The target was a DsrE family protein from a TACK group archaeon, and the binder was a nanobody (VHH). The site spanned strand, loop and helix segments, with acidic side chains flanking a partly hydrophobic surface.

Target sequence: MAKLLFVIMDDPNNLSESIRAAHALHYAVELKKEGHEVYVYFDGLGTKIPISESPYKGLRPAYERALKEEIILGACGYCASPPHLNIRDKLINSIKLIGDEEHHYAFIDLINGGFQIIIS

Starting nanobody: QVQLQESGGGLVQAGGSLRLSCAASGRTFSDYAMGWFRQAPGKEREFVATVSWNGSKTVYADFVKGRFTLSRDNAKNMVYLQMNSLKPEDTAVYYCGAKIGPNNIGRPESYLYWGQGTQVTVSS

This is the structural model for those sequences.
Amino acid sequence: MAKLLFVIMDDPNNLSESIRAAHALHYAVELKKEGHEVYVYFDGLGTKIPISESPYKGLRPAYERALKEEIILGACGYCASPPHLNIRDKLINSIKLIGDEEHHYAFIDLINGGFQIIIS
Amino acid sequence: QVQLQESGGGLVQAGGSLRLSCAASGRTFSDYAMGWFRQAPGKEREFVATVSWNGSKTVYADFVKGRFTLSRDNAKNMVYLQMNSLKPEDTAVYYCGAKIGPNNIGRPESYLYWGQGTQVTVSS
Repeated sequence: MAKLLFVIMDDPNNLSESIRAAHALHYAVELKKEGHEVYVYFDGLGTKIPISESPYKGLRPAYERALKEEIILGACGYCASPPHLNIRDKLINSIKLIGDEEHHYAFIDLINGGFQIIIS
Repeated sequence: QVQLQESGGGLVQAGGSLRLSCAASGRTFSDYAMGWFRQAPGKEREFVATVSWNGSKTVYADFVKGRFTLSRDNAKNMVYLQMNSLKPEDTAVYYCGAKIGPNNIGRPESYLYWGQGTQVTVSS
């Protein structure tokens, strides 16, 4: 059993990045179904994915499939906060926010716990 | 990092009650789901109960159904396991553990941090 964290930083407003994000979500779901411990974390511009429209219509179904599989860990609270994306109010009803208005999530605990980090 | 310290163990007669506490230190306690496991001599560490990061979902092992109540106080960085109607077979060292995410709650290897344990002994 592997432990995997997918960090998705892809901008959902960009077609190429949305296709990458959708594939990352599909891989995460497939690996979870194979018995691995898998989570997905949205960071950077990827923090918008839970609430954004995308020019790639495959992204929303991929996100919703991952959500149904209970592998969505959360999204970056720092990136969601002012003065950055300023979308906390839109996100909080959809997804857990990790970190706070002043700090990014630190990955050291995950590394020490044996997680492999995959960034898209 | 999270450091965990259990307390509240001891000797109690069958049918009695104990309340275990787990004090967490370090930042971001509210990022973790918290669980209790127990280990009797010569046995594997077994799942007792887990509570989600925000306290909204609690899962219990079948053998403690209706007898134990797990809660958390994120403002105080505390987790509490209220154990009622204790039986001699509940005798074990009880461990508090922390993990990310809601999956694999019954697997000790999914937990990133552990306390040192507290002994619970239930006399007949």

All structures and binding changes were computed rather than measured, reflecting how a prediction model rated each variant's interface. Numbering is sequential along each chain and follows no antibody scheme.

Initially, binder Ile100 in CDR3 rested against target Tyr39, Leu73, Leu110 and Phe115, while binder Asn103 hydrogen-bonded to target Tyr39 and Glu70. CDR1 reached target Lys96 and Asp109. Each variant was built from and compared with the reference, the best design up to that point. All swaps were in the binder.

## Variant 1

Lys99His/Tyr113Trp, in CDR3, underperformed the starting reference in silico. Binder Lys99 had formed a salt bridge with target Glu37 and a hydrogen bond to target Tyr39, whereas the shorter, mostly neutral histidine only grazed them. Tryptophan still lay against target Asp109 but lost the tyrosine's hydrogen bond. Either loss could have contributed.

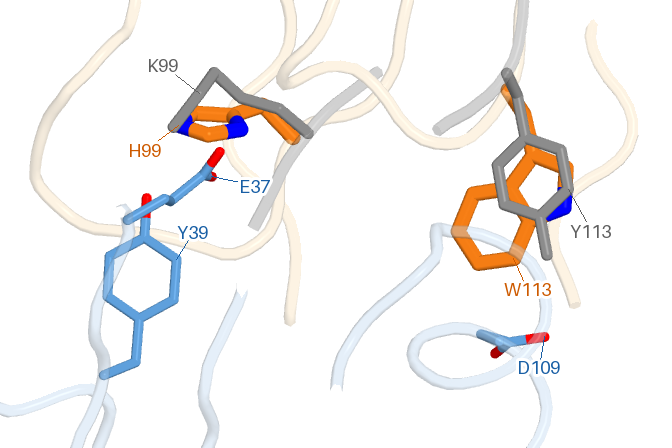
Lys99His/Tyr113Trp near target Glu37, Tyr39 and Asp109, with old side chains gray, new ones orange and target residues blue. Throughout, dashed lines are the polar contacts of just the one model drawn; only those that persist from model to model count as bonds in the text.

## Variant 2

The CDR3 pair Ile100Thr/Gly101Phe underperformed by a wide margin. The model could not place this variant reliably. Threonine probably suited the hydrophobic patch less well than isoleucine, and phenylalanine may have crowded the spot where glycine had skimmed target Tyr39 and Leu73.

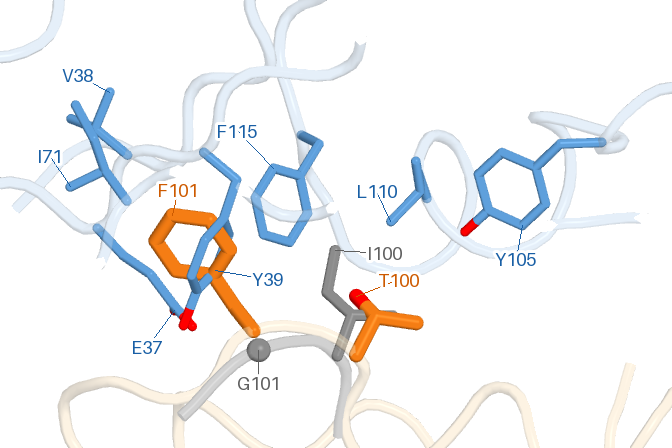
Ile100Thr/Gly101Phe laid onto the earlier design's pose, near target Tyr39, Leu110 and Phe115.

## Variant 3

With Asp31Leu/Lys99Arg, in CDR1 and CDR3, the nanobody underperformed in silico. Leucine kept the backbone hydrogen bond to target Lys96 and added packing against target Ile98. Arginine, though still positive, found no lasting partner, and binder Ile100 and Asn103 lost their backbone bonds to target Tyr39. These losses apparently outweighed the new packing.

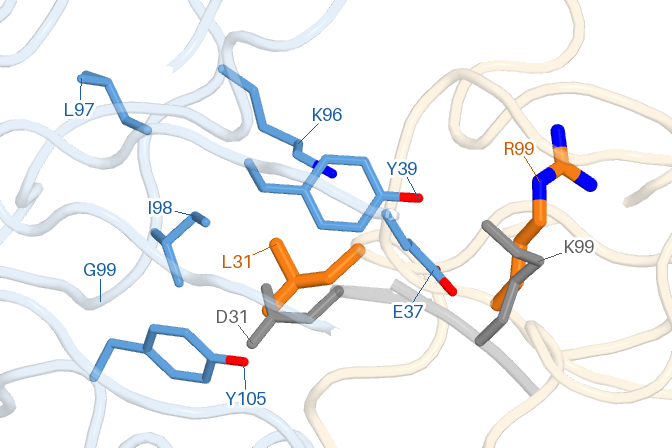
Asp31Leu/Lys99Arg with target Glu37, Tyr39, Lys96 and Ile98.

## Variant 4

Asp31Glu/Tyr32Ile/Ile100Asn, spanning CDR1 and CDR3, greatly underperformed the reference. No dependable binding arrangement emerged. Likely liabilities were the removal of binder Tyr32, which had hydrogen-bonded to target Asp109, and a polar amide facing the hydrophobic patch.

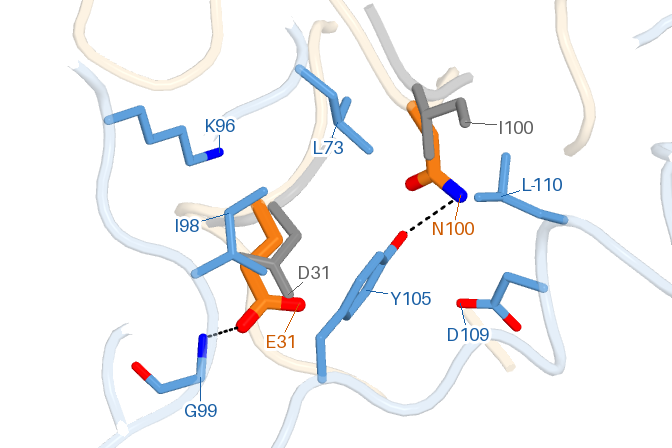
Asp31Glu/Ile100Asn with target Leu73, Lys96, Ile98 and Leu110.

## Variant 5

The CDR3 swaps Pro102Thr/Asn104Arg/Ser110Thr roughly matched the reference and were not kept. Arginine reached the backbone of target Lys32 and His36. However, binder Thr102 gave up proline's packing against target Tyr39, and binder Thr110 traded a hydrogen bond to target Glu37 for packing. Gains and losses may have cancelled.

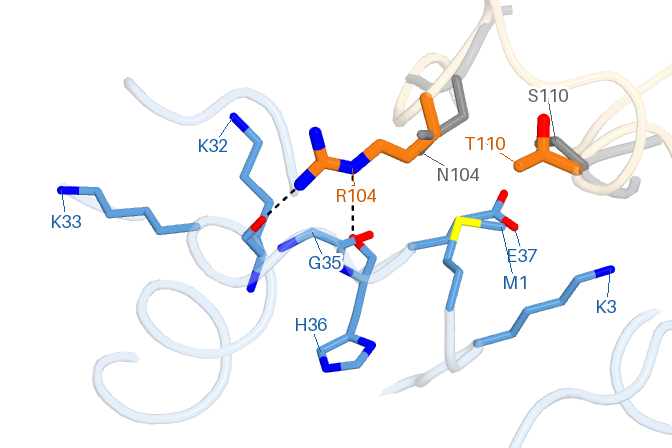
Asn104Arg/Ser110Thr beside target Met1, Lys32, His36 and Glu37.

## Variant 6

Lys99Met/Asn104His, also in CDR3, made little difference in silico, and the reference stood. Histidine lay against target Glu37 as asparagine had, while uncharged methionine forfeited lysine's bonds to target Glu37 and Tyr39. That salt bridge thus seemed dispensable here, although new packing between binder Arg27 and target His103 may have compensated.

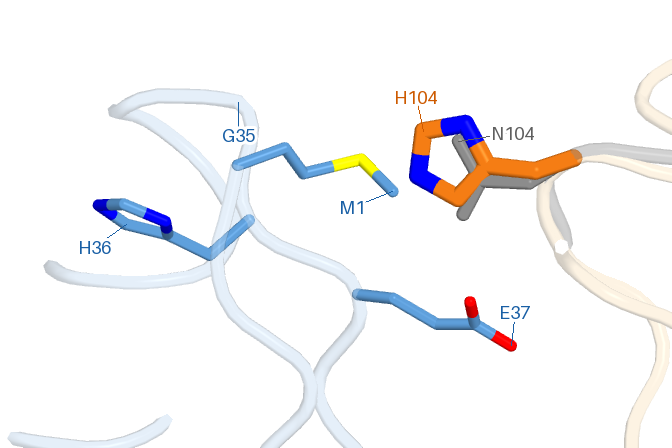
Asn104His beside target Gly35, His36 and Glu37.

## Variant 7

The CDR1 and CDR3 combination Asp31Thr/Asn103Tyr underperformed severely. Its position on the target was uncertain. Binder Asn103 had fitted against target Tyr39 while bonding to the backbone of target Glu70, a compact arrangement that a bulky ring probably could not reproduce.

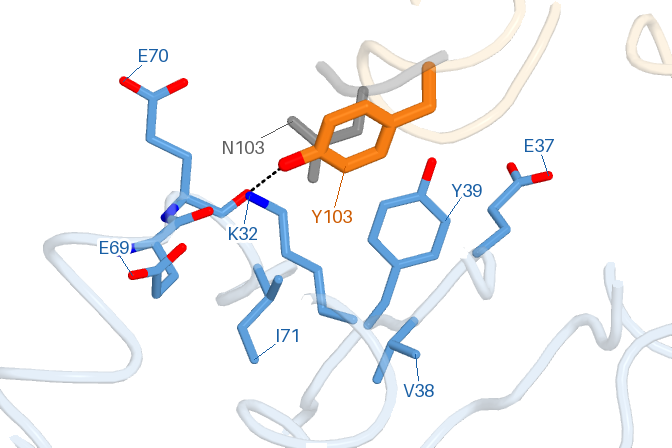
Asn103Tyr with target Val38, Tyr39 and Glu70.

## Variant 8

Asp31Tyr/Asn104Ser, in CDR1 and CDR3, outperformed the starting design in silico and became the reference. Tyrosine retained the backbone bond to target Lys96, packed against target Ile98 and hydrogen-bonded to the backbone of target Gly99. Serine made only glancing contact, so the hydroxyl-bearing ring was the likelier contributor, although neither swap was tested alone. Elsewhere, binder Lys57 gained a salt bridge to target Glu70, while binder Lys99 lost its bridge to target Glu37.

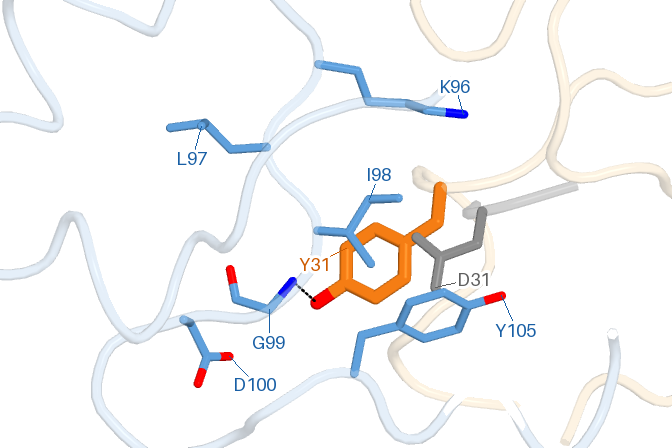
Asp31Tyr with target Lys96, Ile98 and Gly99.

## Variant 9

Tyr31Asp/Ser104Thr/Tyr113Phe, in the same loops, substantially underperformed the new reference. The restored aspartate only brushed target Lys96 and Ile98, threonine had no stable partner, and phenylalanine preserved packing against target Asp109. This pattern was consistent with a contribution from binder Tyr31.

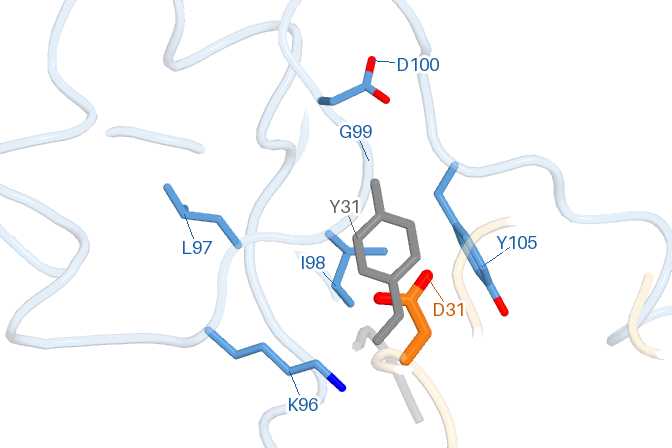
Tyr31Asp with target Lys96, Ile98 and Gly99.

## Variant 10

Carrying Arg27Ile/Tyr31Leu/Ser104Arg across CDR1 and CDR3, this variant underperformed heavily in silico. Isoleucine lost arginine's contact with target His103. Leucine packed against target Ile98 and Tyr105 but lacked the hydrogen bonds to target Lys96 and Gly99. Binder Arg104 settled against target Glu37, apparently without offsetting the CDR1 losses.

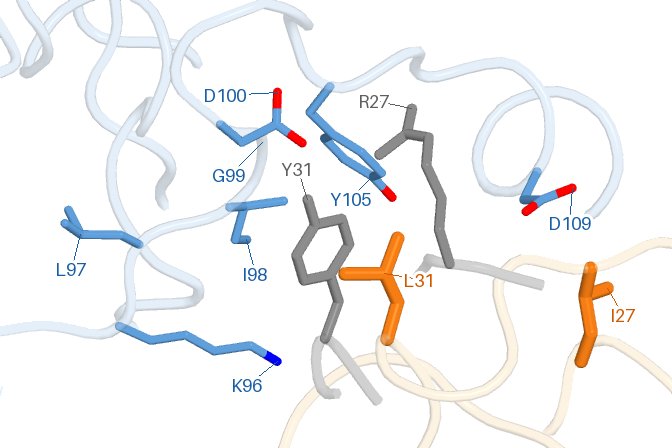
Arg27Ile/Tyr31Leu with target Lys96, Ile98, Gly99 and Tyr105.

## Variant 11

The CDR3 swaps Ser104Lys/Arg107Ser/Leu112Ile greatly outperformed the reference in silico and were all carried forward. Lysine hydrogen-bonded to the backbone of target Gly35 and lay along target Glu37, whose charge it complemented. Serine dropped arginine's contacts with target Met1 and Glu37, while binder Lys99 regained its salt bridge to the latter. Isoleucine extended leucine's packing from target Asp109 to the nearby helical residues Asn112 and Gly113. Better placed charge and a closer fit to the helix may both have helped.

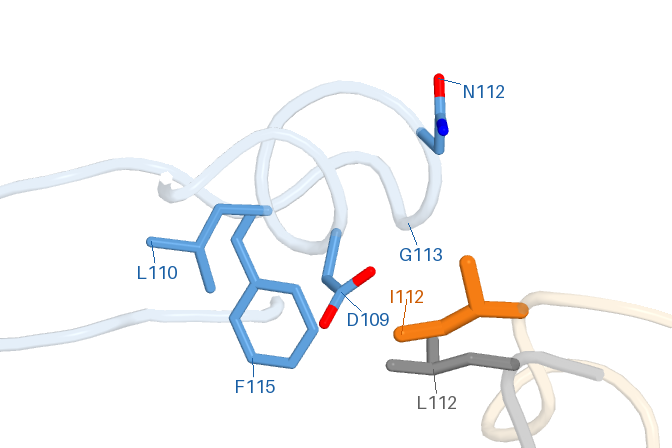
Leu112Ile beside target Asp109, Asn112 and Gly113.

## Variant 12

Tyr31Gly/Asn103Arg, in CDR1 and CDR3, underperformed the updated reference by a large margin. The prediction yielded no trustworthy complex. Glycine removed the ring that had covered target Ile98 and Tyr105, and arginine was perhaps too long for asparagine's niche beside target Tyr39.

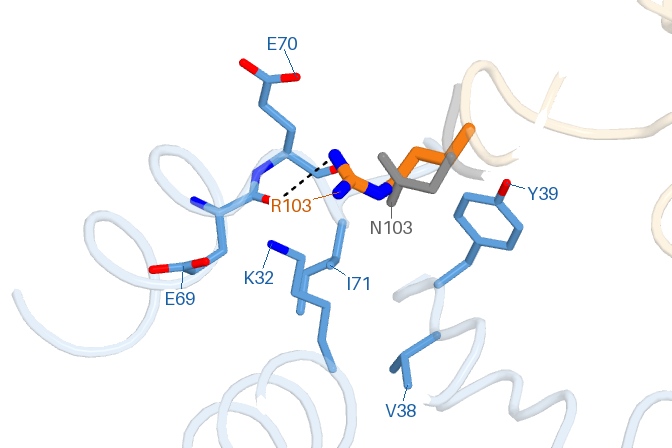
Asn103Arg with target Tyr39, Glu69 and Glu70.

## Variant 13

With Ser30Asn/Tyr32Met/Glu109Ile, in CDR1 and CDR3, the design underperformed sharply. It could not be positioned with confidence. Binder Ser30 had scarcely met the target, and binder Glu109 had bonded to target Lys3 through its backbone. Losing the tyrosine's hydrogen bond to target Asp109 was therefore a plausible, but unproven, cause.

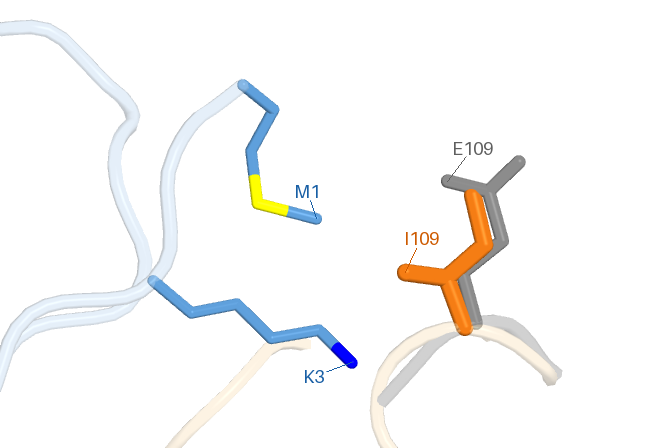
Glu109Ile laid onto the earlier design's pose, near target Met1 and Lys3.

## Variant 14

Confined to CDR1, Arg27Gln/Tyr31Phe/Tyr32Leu strongly underperformed in silico. Phenylalanine kept the packing against target Ile98 and Tyr105, but the hydrogen bonds to target Lys96 and Gly99 disappeared. Leucine hardly reached target Asp109, and glutamine lost contact with target His103. The tyrosine hydroxyls may have mattered, though their role could not be separated from that of binder Arg27.

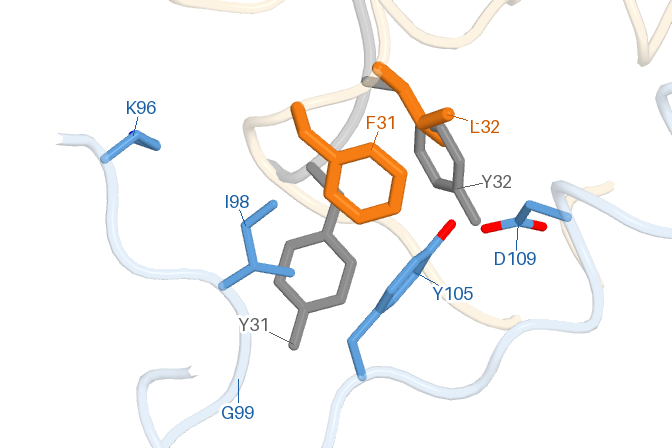
Tyr31Phe/Tyr32Leu with target Ile98, Gly99, Tyr105 and Asp109.

## Variant 15

The adjacent CDR3 swaps Asn103Leu/Lys104Gly greatly underperformed. No reliable binding mode was found. Leucine resembles asparagine in size but lacks its amide, and glycine has no side chain, so the bonds to the target backbone at Glu70 and Gly35 were presumably forfeited.

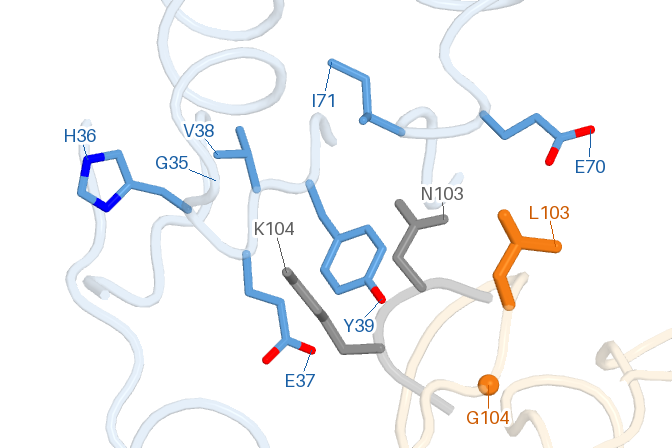
Asn103Leu/Lys104Gly with target Gly35, Glu37, Tyr39 and Glu70.

## Variant 16

Asn103Ala/Lys104His/Ser110Tyr, all in CDR3, underperformed severely in silico. The geometry of the complex remained unresolved. Each replaced residue had hydrogen-bonded to the target, at Glu70, Gly35 and Glu37 respectively, and tyrosine may also have been too large for serine's place.

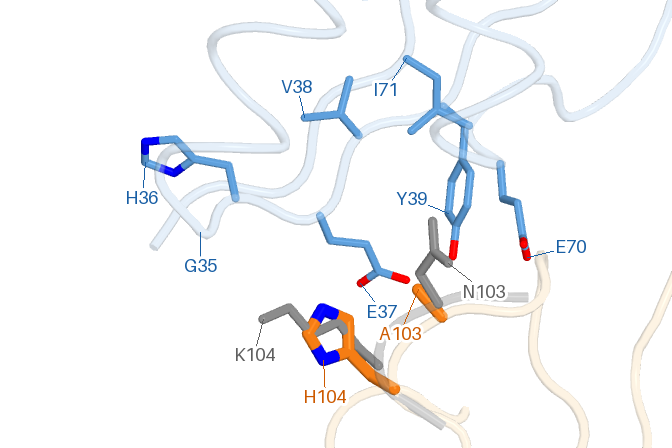
Asn103Ala/Lys104His with target Gly35, Glu37, Tyr39 and Glu70.

## Variant 17

The variant bearing Tyr32Asn/Ile100Leu/Asn103Phe, in CDR1 and CDR3, underperformed by a wide margin. It had no convincing placement on the target. The partners of target Asp109, the hydrophobic patch and target Glu70 all changed together, leaving open whether the conservative leucine alone would have been tolerated.

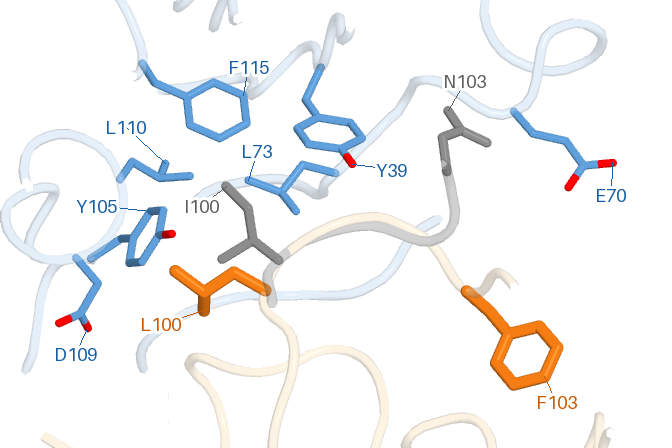
Ile100Leu/Asn103Phe with target Tyr39, Glu70, Leu73 and Phe115.

## Variant 18

Ser30Asp/Pro102Ile/Glu109Phe, in CDR1 and CDR3, underperformed heavily in silico. Isoleucine packed against target Glu70 instead of Tyr39, and neighbouring binder Asn103 lost its bond to the target Glu70 backbone, suggesting that rigid proline had helped shape the loop. Aspartate gained a backbone bond to target Lys96, and phenylalanine kept that to target Lys3. The contacts only partly explained so large a drop.

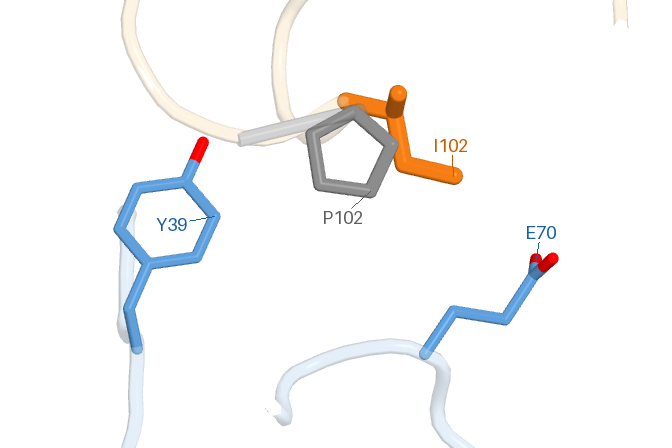
Pro102Ile beside target Tyr39 and Glu70.

## Final design

Variant 11 was the best overall. It carried Asp31Tyr/Asn104Lys/Arg107Ser/Leu112Ile relative to the starting nanobody, which it far outperformed in silico, and its interface was predicted with confidence.

Final sequence: QVQLQESGGGLVQAGGSLRLSCAASGRTFSYYAMGWFRQAPGKEREFVATVSWNGSKTVYADFVKGRFTLSRDNAKNMVYLQMNSLKPEDTAVYYCGAKIGPNKIGSPESYIYWGQGTQVTVSS

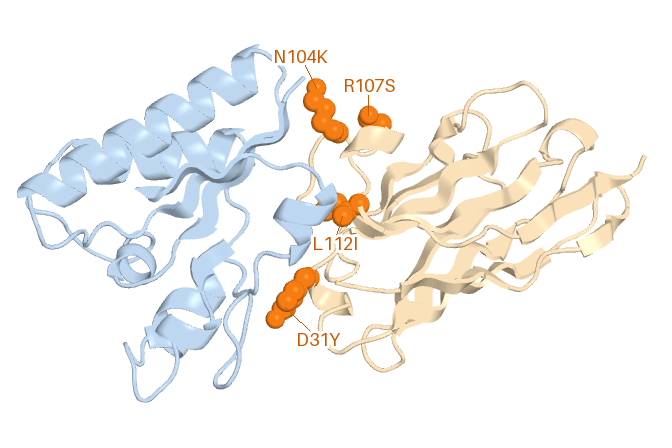
The final complex, with the target pale blue, the binder pale orange and side chains differing from the start as orange spheres.

## What the predictions favored

At the centre of the interface, the predictions favored a hydrophobic binder Ile100 against target Tyr39, Leu73 and Phe115, and a small amide, binder Asn103, reaching the target Glu70 backbone. Every variant altering either lacked a reliable pose, although each also carried other swaps.

In CDR1, they favored aromatic side chains that could also hydrogen-bond: binder Tyr31 against target Ile98, Gly99 and Tyr105, and binder Tyr32 against target Asp109. In CDR3, the preferred combination put a long, positive Lys104 near target Gly35 and Glu37 and a branched Ile112 against the target helix, together with a small Ser107. Binder Lys99 supplied a salt bridge to target Glu37, but seemed less essential.

The predictions argued against polar residues at binder position 100, replacing binder Asn103, and removing either of these CDR1 tyrosines. Added hydrophobic bulk generally fared poorly when it came at the cost of hydrogen bonds, particularly those to the target's backbone.